# Minibinder variants against a Zixibacteria GIY-YIG domain-containing protein

The target is a GIY-YIG domain-containing protein from an unclassified member of candidate division Zixibacteria.

Target sequence: MPIHYPKHDFIDFYISTVPDKAGVYALWDETEIIFYGWTRDSIRGELYNHKHGRHGSCTRAAVYFNYQPTLFPDYKYRELIREFESEHNRPPRCHES

Starting minibinder sequence: DDELEGVELSPELEAYIRENADELREELPSEAELDGDDEDIEALYDEMRRRFASNEAIQRKADALGGPKEAVRFSRRVIDEVLA

This is the structural model for those sequences.
């Protein structure tokens, strides 16, 4: 099942509203999800890391994000990736090398 | 049920379950979903162990059940009993 939370512009203001909790998140370009991530620590922290280029230039270039706090982020992440691959026959483009 | 008889829930675990009741019910797999990919269920069980580490008695019973699917099923029963 996809992340149902609303998309927000990938800017510091909206990232600052994200809870400091475990969960999953999606990064988007104008048309599609380009990266799924997960964390046991902080969704907000990981979003800042991407925004500041600490995970490379592909995800730094995202224009939107959404997220879902979840108790079991690794399990949920695996579901999201399998679902994306089933639909598109490839991973999100920032997971490709 | 004999599986839960004599098992003392820590106040911390009970409070966690009550605080997260909706999320636990929604996020835990159904009986049918437990037949899914074994690697996914192992990842789920590893994450449940991290969340439930504060209650050693429950962890010991779950670990003794012979596999991740059985351990997840037992953990759901514990959660259901707390929320009943």
């Amino acid at each position: 099942m996809p992340i149902h939370y609303p998309k927000h512009d990938f800017i510091d203001f909206y990232i600052s509203t994200v809870p400091d909790k475990a969960g999953v998140y999606a990064l988007w370009d104008e048309t599609e999800i380009i990266f799924y991530g997960w964390t046991r620590d902080s969704i907000r922290g990981e979003l800042y890391n991407h925004k500041h280029g600490r995970h490379g230039s592909c995800t730094r270039a995202a224009v939107y994000f959404n997220y879902q706090p979840t108790l079991f982020p690794d399990y949920k992440y695996r579901e999201l990736i399998r679902e994306f691959e089933s639909e598109h026959n490839r991973p999100p483009r920032c997971h490709e090398s | 049920d004999d599986e839960l008889e004599g098992v003392e829930l820590s106040p911390e675990l009970e409070a966690y379950i009550r605080e997260n009741a909706d999320e636990l019910r929604e996020e835990l797999p159904s009986e049918a979903e437990l037949d899914g990919d074994d690697e996914d269920i192992e990842a789920l069980y590893d994450e449940m162990r991290r969340r439930f580490a504060s209650n050693e008695a429950i962890q010991r019973k779950a670990d003794a059940l012979g596999g991740p699917k059985e351990a997840v099923r037992f953990s759901r029963r514990v959660i259901d009993e707390v929320l009943a």

The structures and the effects of the edits are all computed from models of the interface; none has been measured by experiment.

## Y16L + N20L + E70N

The starting design is the first running best. Two of the replacements are in binder helix 1: Y16 only grazes target L71, while N20 sits against it. The third, E70 in helix 5, has no steady contact with the target.

The predicted affinity class for Y16L + N20L + E70N is severely compromised, so the running best stays as it is. The model finds no reliable placement for this variant, and no new contacts can be read from it. Losing the aromatic ring of Y16 and the polar group of N20 may both matter, but the variant does not separate them.

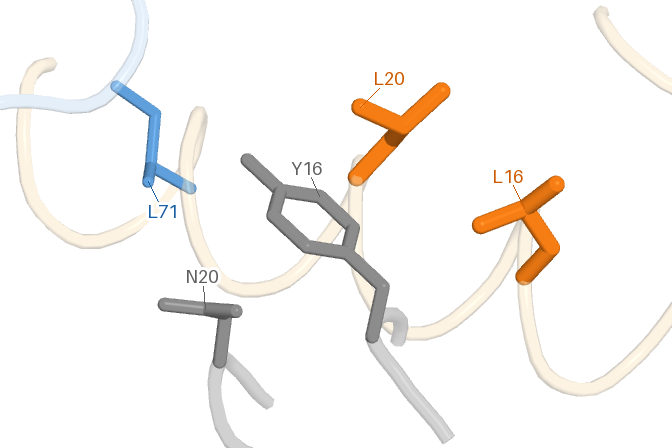
Y16L and N20L near target L71, laid onto the earlier design's pose, with old side chains in gray, new ones in orange and the target in blue. Dashes in these pictures mark polar contacts in a single prediction; the discussion ignores those that don't recur across predictions.

## D40N + A43V

Both residues are in binder helix 3. D40 lies against target Y75 and R78 and forms salt bridges with R78 and R82. A43 touches R78.

The computed effect of D40N + A43V on target engagement is a large improvement relative to the running best, and both replacements are carried forward. N40 keeps its contacts with Y75 and R78 but loses the salt bridges. V43 now reaches D74 and Y75 as well as R78, and binder D38 gains a hydrogen bond to Y75. The larger nonpolar side chain at 43 probably helps by covering more of the target; the contacts do not show why losing the charge at 40 is tolerated.

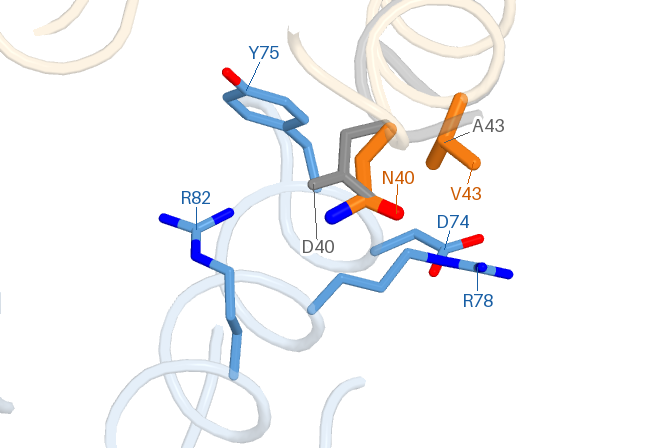
D40N and A43V beside target residues D74, Y75, R78 and R82.

## L24P + E27Q + E47R

L24 and E27 are in a binder loop. L24 lies on target L71 and F72; E27 touches T70, L71 and F72 and hydrogen-bonds to the backbone of the last two. In helix 3, E47 pairs with target R40, bonds to the backbone of D74 and Y75, and has the like charge of D74 nearby.

When L24P + E27Q + E47R is introduced into the running best, predicted binding is greatly weakened, and the variant is dropped. Its pose is too uncertain to show what the new residues touch. E47R would put a positive charge where a negative one had faced R40, a plausible source of repulsion, though the other two replacements could be equally responsible.

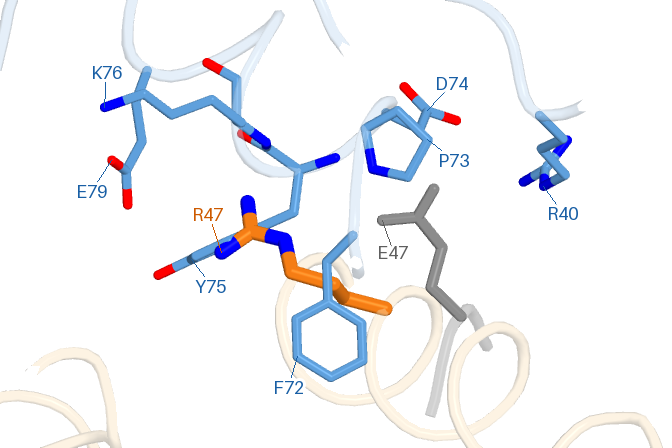
E47R near target residues R40, F72, P73, D74, Y75, K76 and E79, laid onto the earlier design's pose.

## L44F

L44, in binder helix 3, rests against target F72 and Y75. This replacement is made alone.

The predicted affinity class for L44F is severely compromised, and leucine stays. The modelled complex is not dependable enough to assign contacts to F44. Phenylalanine is also nonpolar, so greasiness alone does not account for the result; its greater bulk may be what the site cannot accept.

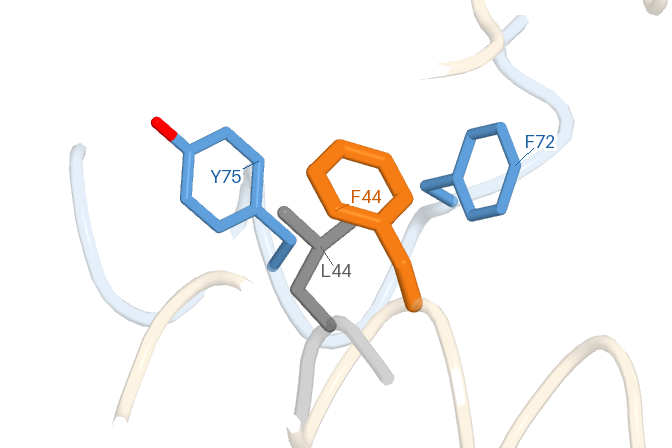
L44F beside target residues F72 and Y75.

## V43L + L44M

These neighbors share binder helix 3. V43 touches target D74, Y75 and R78, and L44 touches F72 and Y75.

The computed effect of V43L + L44M on target engagement is a large reduction relative to the running best, which remains in place. No trustworthy arrangement emerges for either new side chain. Both replacements keep the surface nonpolar, so the likelier problem is a change of size or shape, at one position or both.

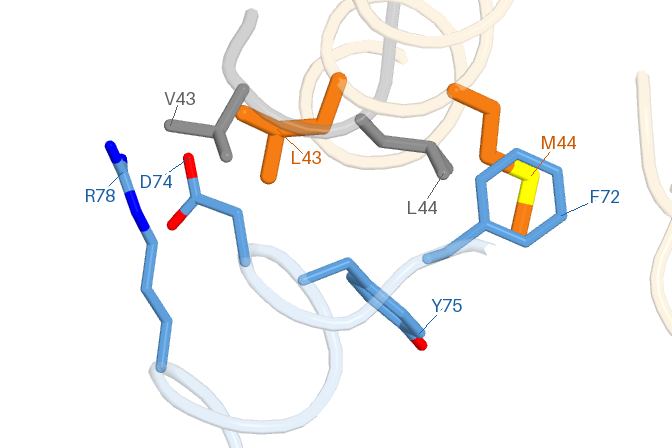
V43L and L44M beside target residues F72, D74, Y75 and R78.

## V43E + L44M + R50K

Positions 43 and 44 change again, now with R50, farther along binder helix 3. R50 lies against target R40, a residue of the same charge.

When V43E + L44M + R50K is introduced into the running best, predicted binding is greatly weakened, and none of the three is kept. The model again gives no pose firm enough to read. E43 would place a negative charge near target D74, which may be unfavorable, while R50K leaves the positive charge facing R40 unchanged. The separate contributions are unknown.

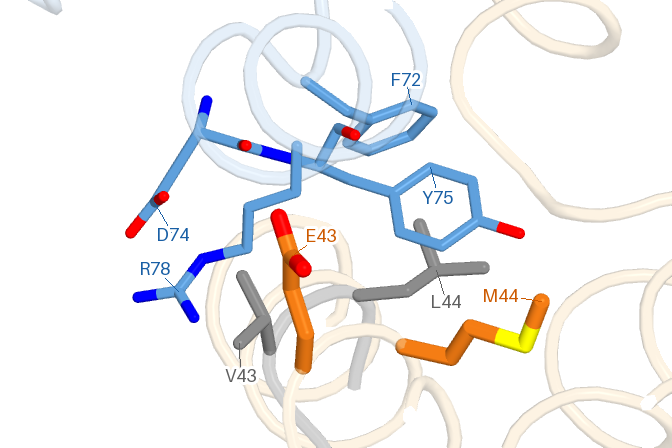
V43E and L44M beside target residues F72, D74, Y75 and R78, laid onto the earlier design's pose.

## R51L

R51, in binder helix 3, touches target L71 and hydrogen-bonds to its backbone.

The predicted affinity class for R51L is essentially unaltered, so the running best keeps R51. L51 gives up the hydrogen bond and moves its contact to F72, while binder E27 loses its contact with L71. A nonpolar contact with F72 may roughly compensate for the lost polar one.

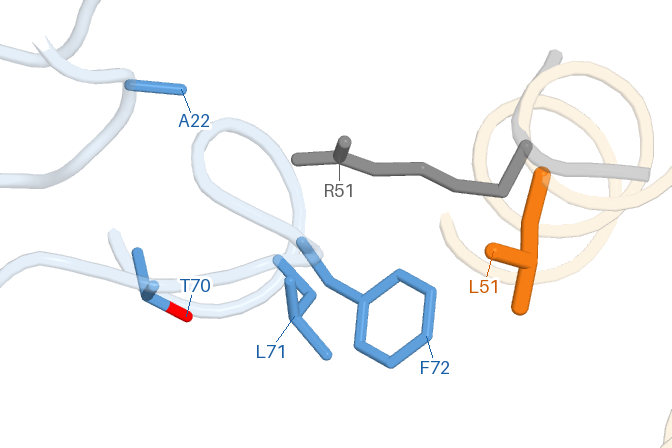
R51L beside target residues A22, T70, L71 and F72.

## E27Q + V43E

Loop residue E27 touches target T70, L71 and F72 and bonds to the backbone of L71 and F72. V43 in helix 3 touches D74, Y75 and R78.

The computed effect of E27Q + V43E on target engagement is a large reduction relative to the running best, and the variant is set aside. Q27 keeps its neighbors but loses the bond to the backbone of F72. E43 gains a salt bridge with R78 yet no longer touches D74 or Y75. That new charge pair evidently does not rescue the variant, and the contacts alone do not explain so large a drop.

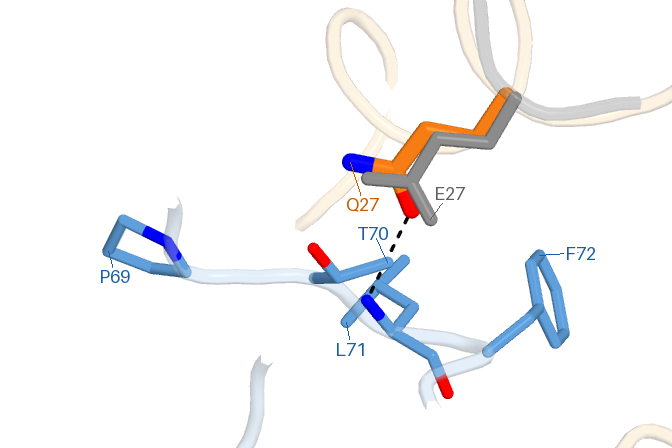
E27Q beside target residues P69, T70, L71 and F72.

## R51F

R51 changes again, still starting from an arginine that touches target L71 and hydrogen-bonds to its backbone.

When R51F is introduced into the running best, predicted binding is improved, and F51 is carried forward. Like L51 before it, F51 gives up the hydrogen bond and sits against F72; binder E27 in turn loses its contact with F72. The larger aromatic side chain probably offers F72 a better nonpolar partner than leucine did.

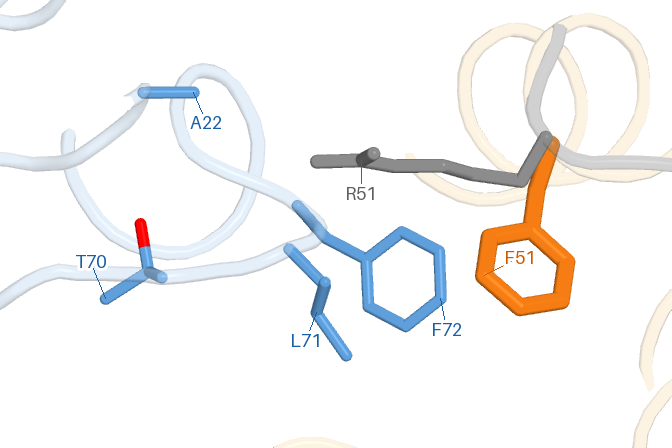
R51F beside target residues A22, T70, L71 and F72.

## L24Y + E27D + S75G

In the binder loop, L24 touches target L71 and F72, and E27 touches T70 and L71 while bonding to the backbone of L71 and F72. S75, in helix 5, makes no steady contact.

The predicted affinity class for L24Y + E27D + S75G is improved, and all three replacements are carried forward. The pose shifts. Y24 keeps both of its neighbors, while D27 now forms a salt bridge with target K76. Elsewhere, N20 bonds to K21, and D22 bonds to Y5 and, through its own backbone, to Q68; D38 loses its contact with Y75. The new opposite-charge pair at K76 is a likely contributor, but no single replacement can be credited.

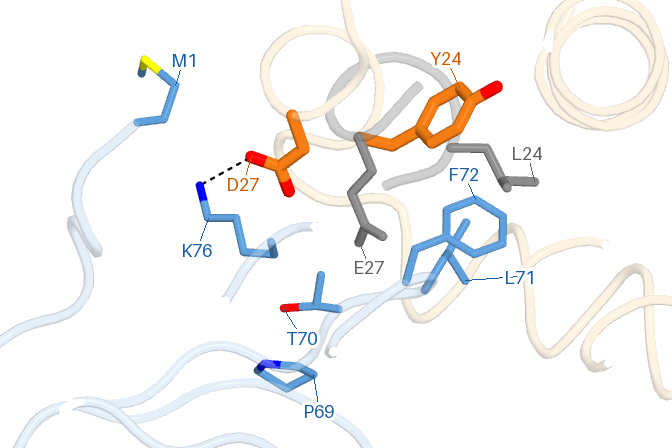
L24Y and E27D beside target residues M1, P69, T70, L71, F72 and K76.

## D22N + L44I

D22, in the binder loop, bonds to target Y5 and, through its backbone, to Q68. L44 in helix 3 still rests on F72 and Y75.

The computed effect of D22N + L44I on target engagement is a large reduction relative to the running best, which is retained. The variant has no dependable pose. Isoleucine is as nonpolar as leucine but shaped differently, so shape may matter at 44; the loss of charge at 22 could also contribute.

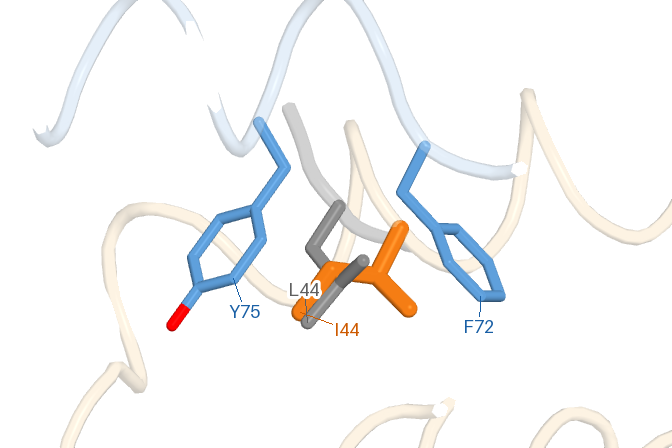
L44I beside target residues F72 and Y75.

## D27K + L28M

D27 forms a salt bridge with target K76, and its loop neighbor L28 lies against F72.

When D27K + L28M is introduced into the running best, predicted binding is greatly weakened, and both original residues stay. The new side chains cannot be placed with confidence. K27 would bring a positive charge toward the positive K76, so repulsion is a reasonable suspicion, although L28M is not tested separately.

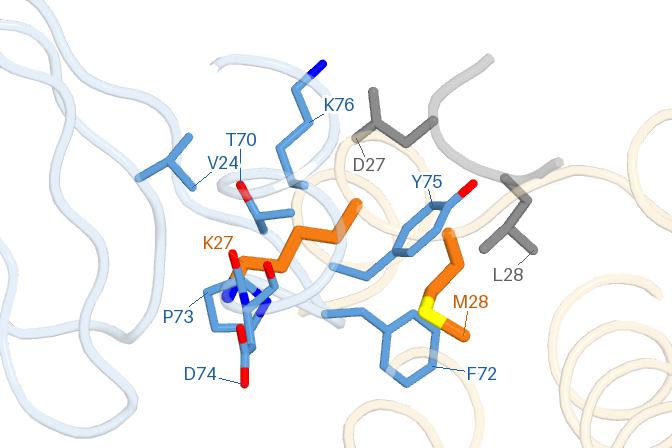
D27K and L28M near target residues V24, T70, F72, P73, D74, Y75 and K76, laid onto the earlier design's pose.

## E23A + E26W

Both are loop residues of the binder. E23 touches and hydrogen-bonds to target H4, while E26 has no steady contact.

The predicted affinity class for E23A + E26W is severely compromised, and the running best stands. A23 touches P69 instead; W26 lies against Q68 and bonds to K76 through its backbone. Meanwhile D22 loses its bonds to Y5 and Q68, and Y24 leaves F72. Alanine cannot replace the side-chain hydrogen bond of E23, which may be part of the cost.

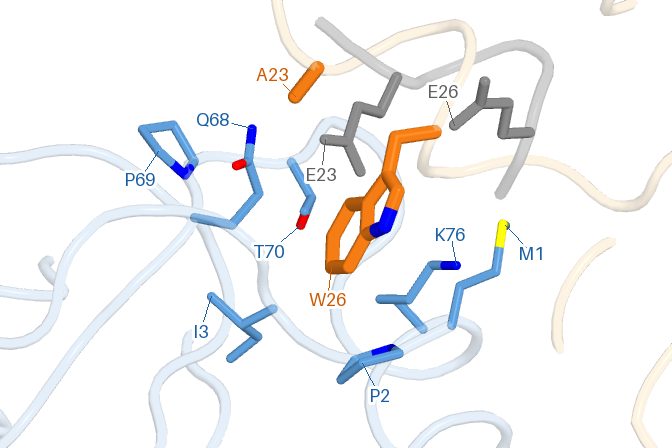
E23A and E26W beside target residues M1, P2, I3, Q68, P69, T70 and K76.

## D27W

Here D27, the salt-bridge partner of target K76, is replaced on its own.

The computed effect of D27W on target engagement is a large reduction relative to the running best, and aspartate is kept. No clear pose shows where W27 would go. Tryptophan is bulky and uncharged, so it cannot pair with K76 as aspartate does.

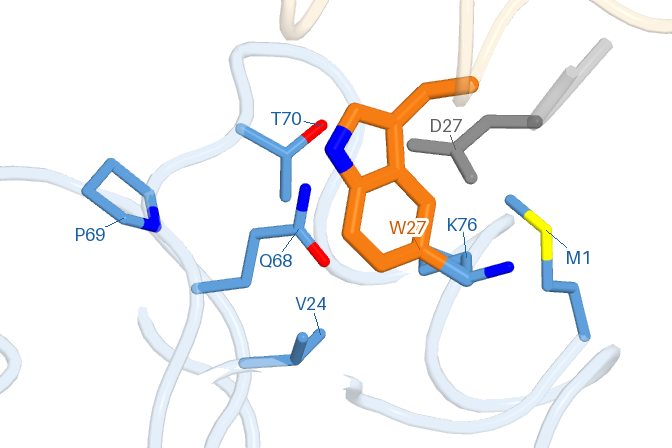
D27W beside target residues M1, V24, Q68, P69, T70 and K76.

## D27P + N40D

D27 changes once more, together with N40 in helix 3, which touches target Y75 and R78 and hydrogen-bonds to E79.

When D27P + N40D is introduced into the running best, predicted binding is greatly weakened, and neither replacement is kept. The pose shifts, and P27 has no steady contact. D40 regains a salt bridge with R82, and E23 forms one with K21, but D22 loses its bonds to Y5 and Q68. Proline has no charge to offer K76, and the salt bridges gained elsewhere do not make up the difference.

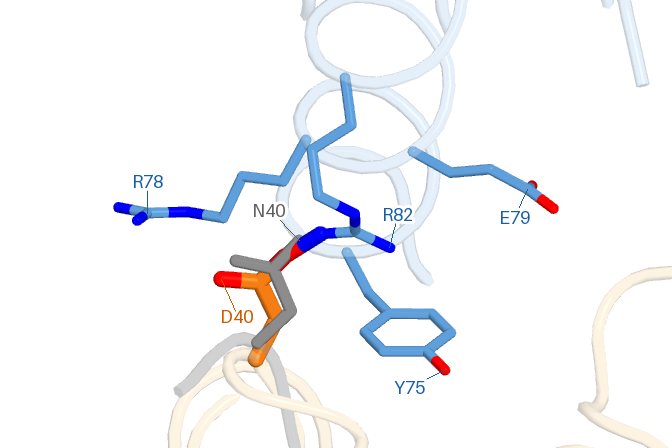
N40D beside target residues Y75, R78, E79 and R82.

## I79V

I79, in binder helix 5, lies against target L71 and F72.

The predicted affinity class for I79V is severely compromised, so isoleucine remains. V79 no longer holds a steady contact with the target. D27 gains bonds to Q68 and T70, but D22 loses its bonds to Y5 and Q68, and E23 loses H4. Valine is nonpolar too but smaller, which may leave it short of L71 and F72.

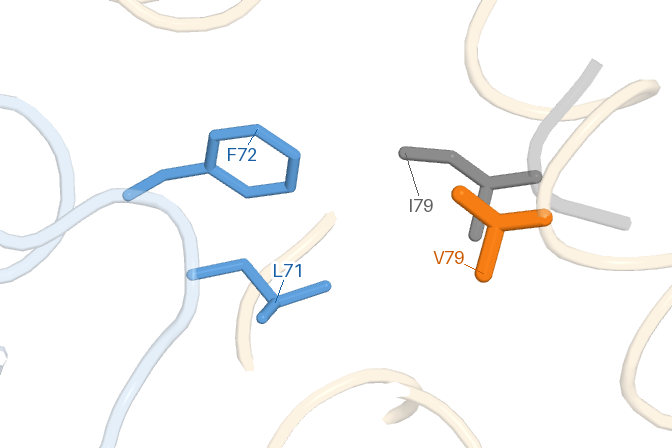
I79V beside target residues L71 and F72.

## R50Y

R50, in binder helix 3, lies against target R40 despite their like charges.

The computed effect of R50Y on target engagement is a large reduction relative to the running best, and arginine stays. Y50 still touches R40 and adds a hydrogen bond to D41, but the pose shifts: Y16 leaves L71, N20 loses K21 and D22 loses Y5. The local contacts look favorable, so they do not explain the result; the losses elsewhere may.

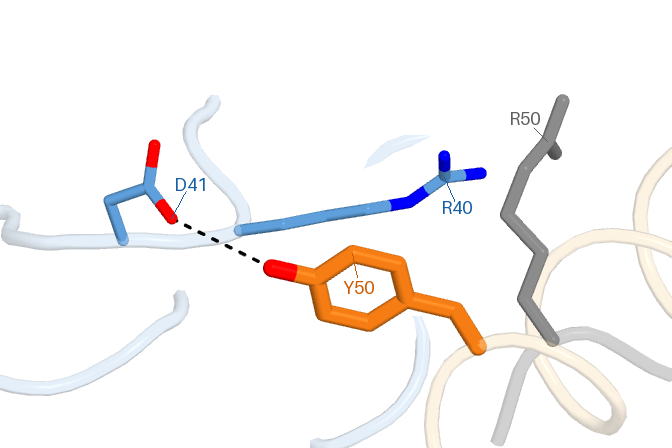
R50Y beside target residues R40 and D41.

## The overall best design

The best predicted design is the one reached with L24Y + E27D + S75G. Relative to the start, it carries L24Y, E27D, D40N, A43V, R51F and S75G, and its predicted improvement is large.

Final minibinder sequence: DDELEGVELSPELEAYIRENADEYREDLPSEAELDGDDENIEVLYDEMRRFFASNEAIQRKADALGGPKEAVRFGRRVIDEVLA

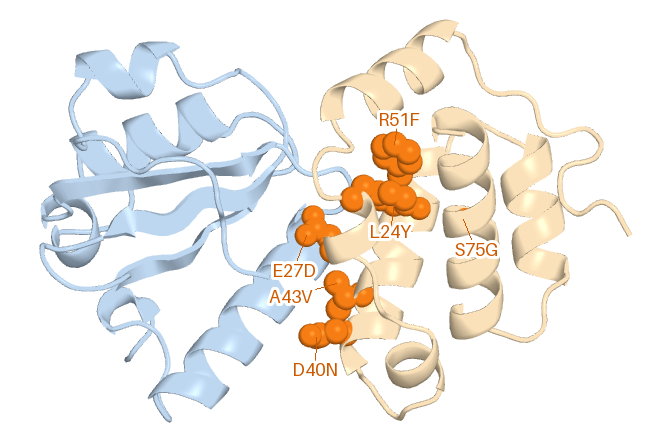
The whole final complex, with the target in pale blue, the binder in pale orange and the side chains that differ from the start as orange spheres.

## What this target wants from a binder

The predictions favor a nonpolar surface built around target L71 and F72. Binder Y16, Y24, L28, L44, M48, F51 and I79 supply it in the final design. Fit matters as well as greasiness: L44F and I79V each fail alone, and methionine or isoleucine at 44 appears only in failed combinations. At 51, phenylalanine is favored over arginine, while leucine is merely equivalent to arginine.

Around this center, polar residues need suitable partners. In the final pose, aspartate at 27 suits K76; lysine, proline and tryptophan there all accompany large predicted losses, with only tryptophan tested alone. D22, E23 and N20 reach Y5, H4 and K21, and E47 bonds to the backbone of D74 and Y75. Keeping these residues is sensible, though their individual value is not isolated.

On helix 3, valine at 43 and asparagine at 40 arrive together in a much better variant, so their credit is shared. Leucine and glutamate at 43 occur only in failed combinations. Arginine at 50 is best left alone, since tyrosine fails there despite a new hydrogen bond. The broader caution is that one added salt bridge or hydrogen bond is not enough if the rest of the interface loses its hold.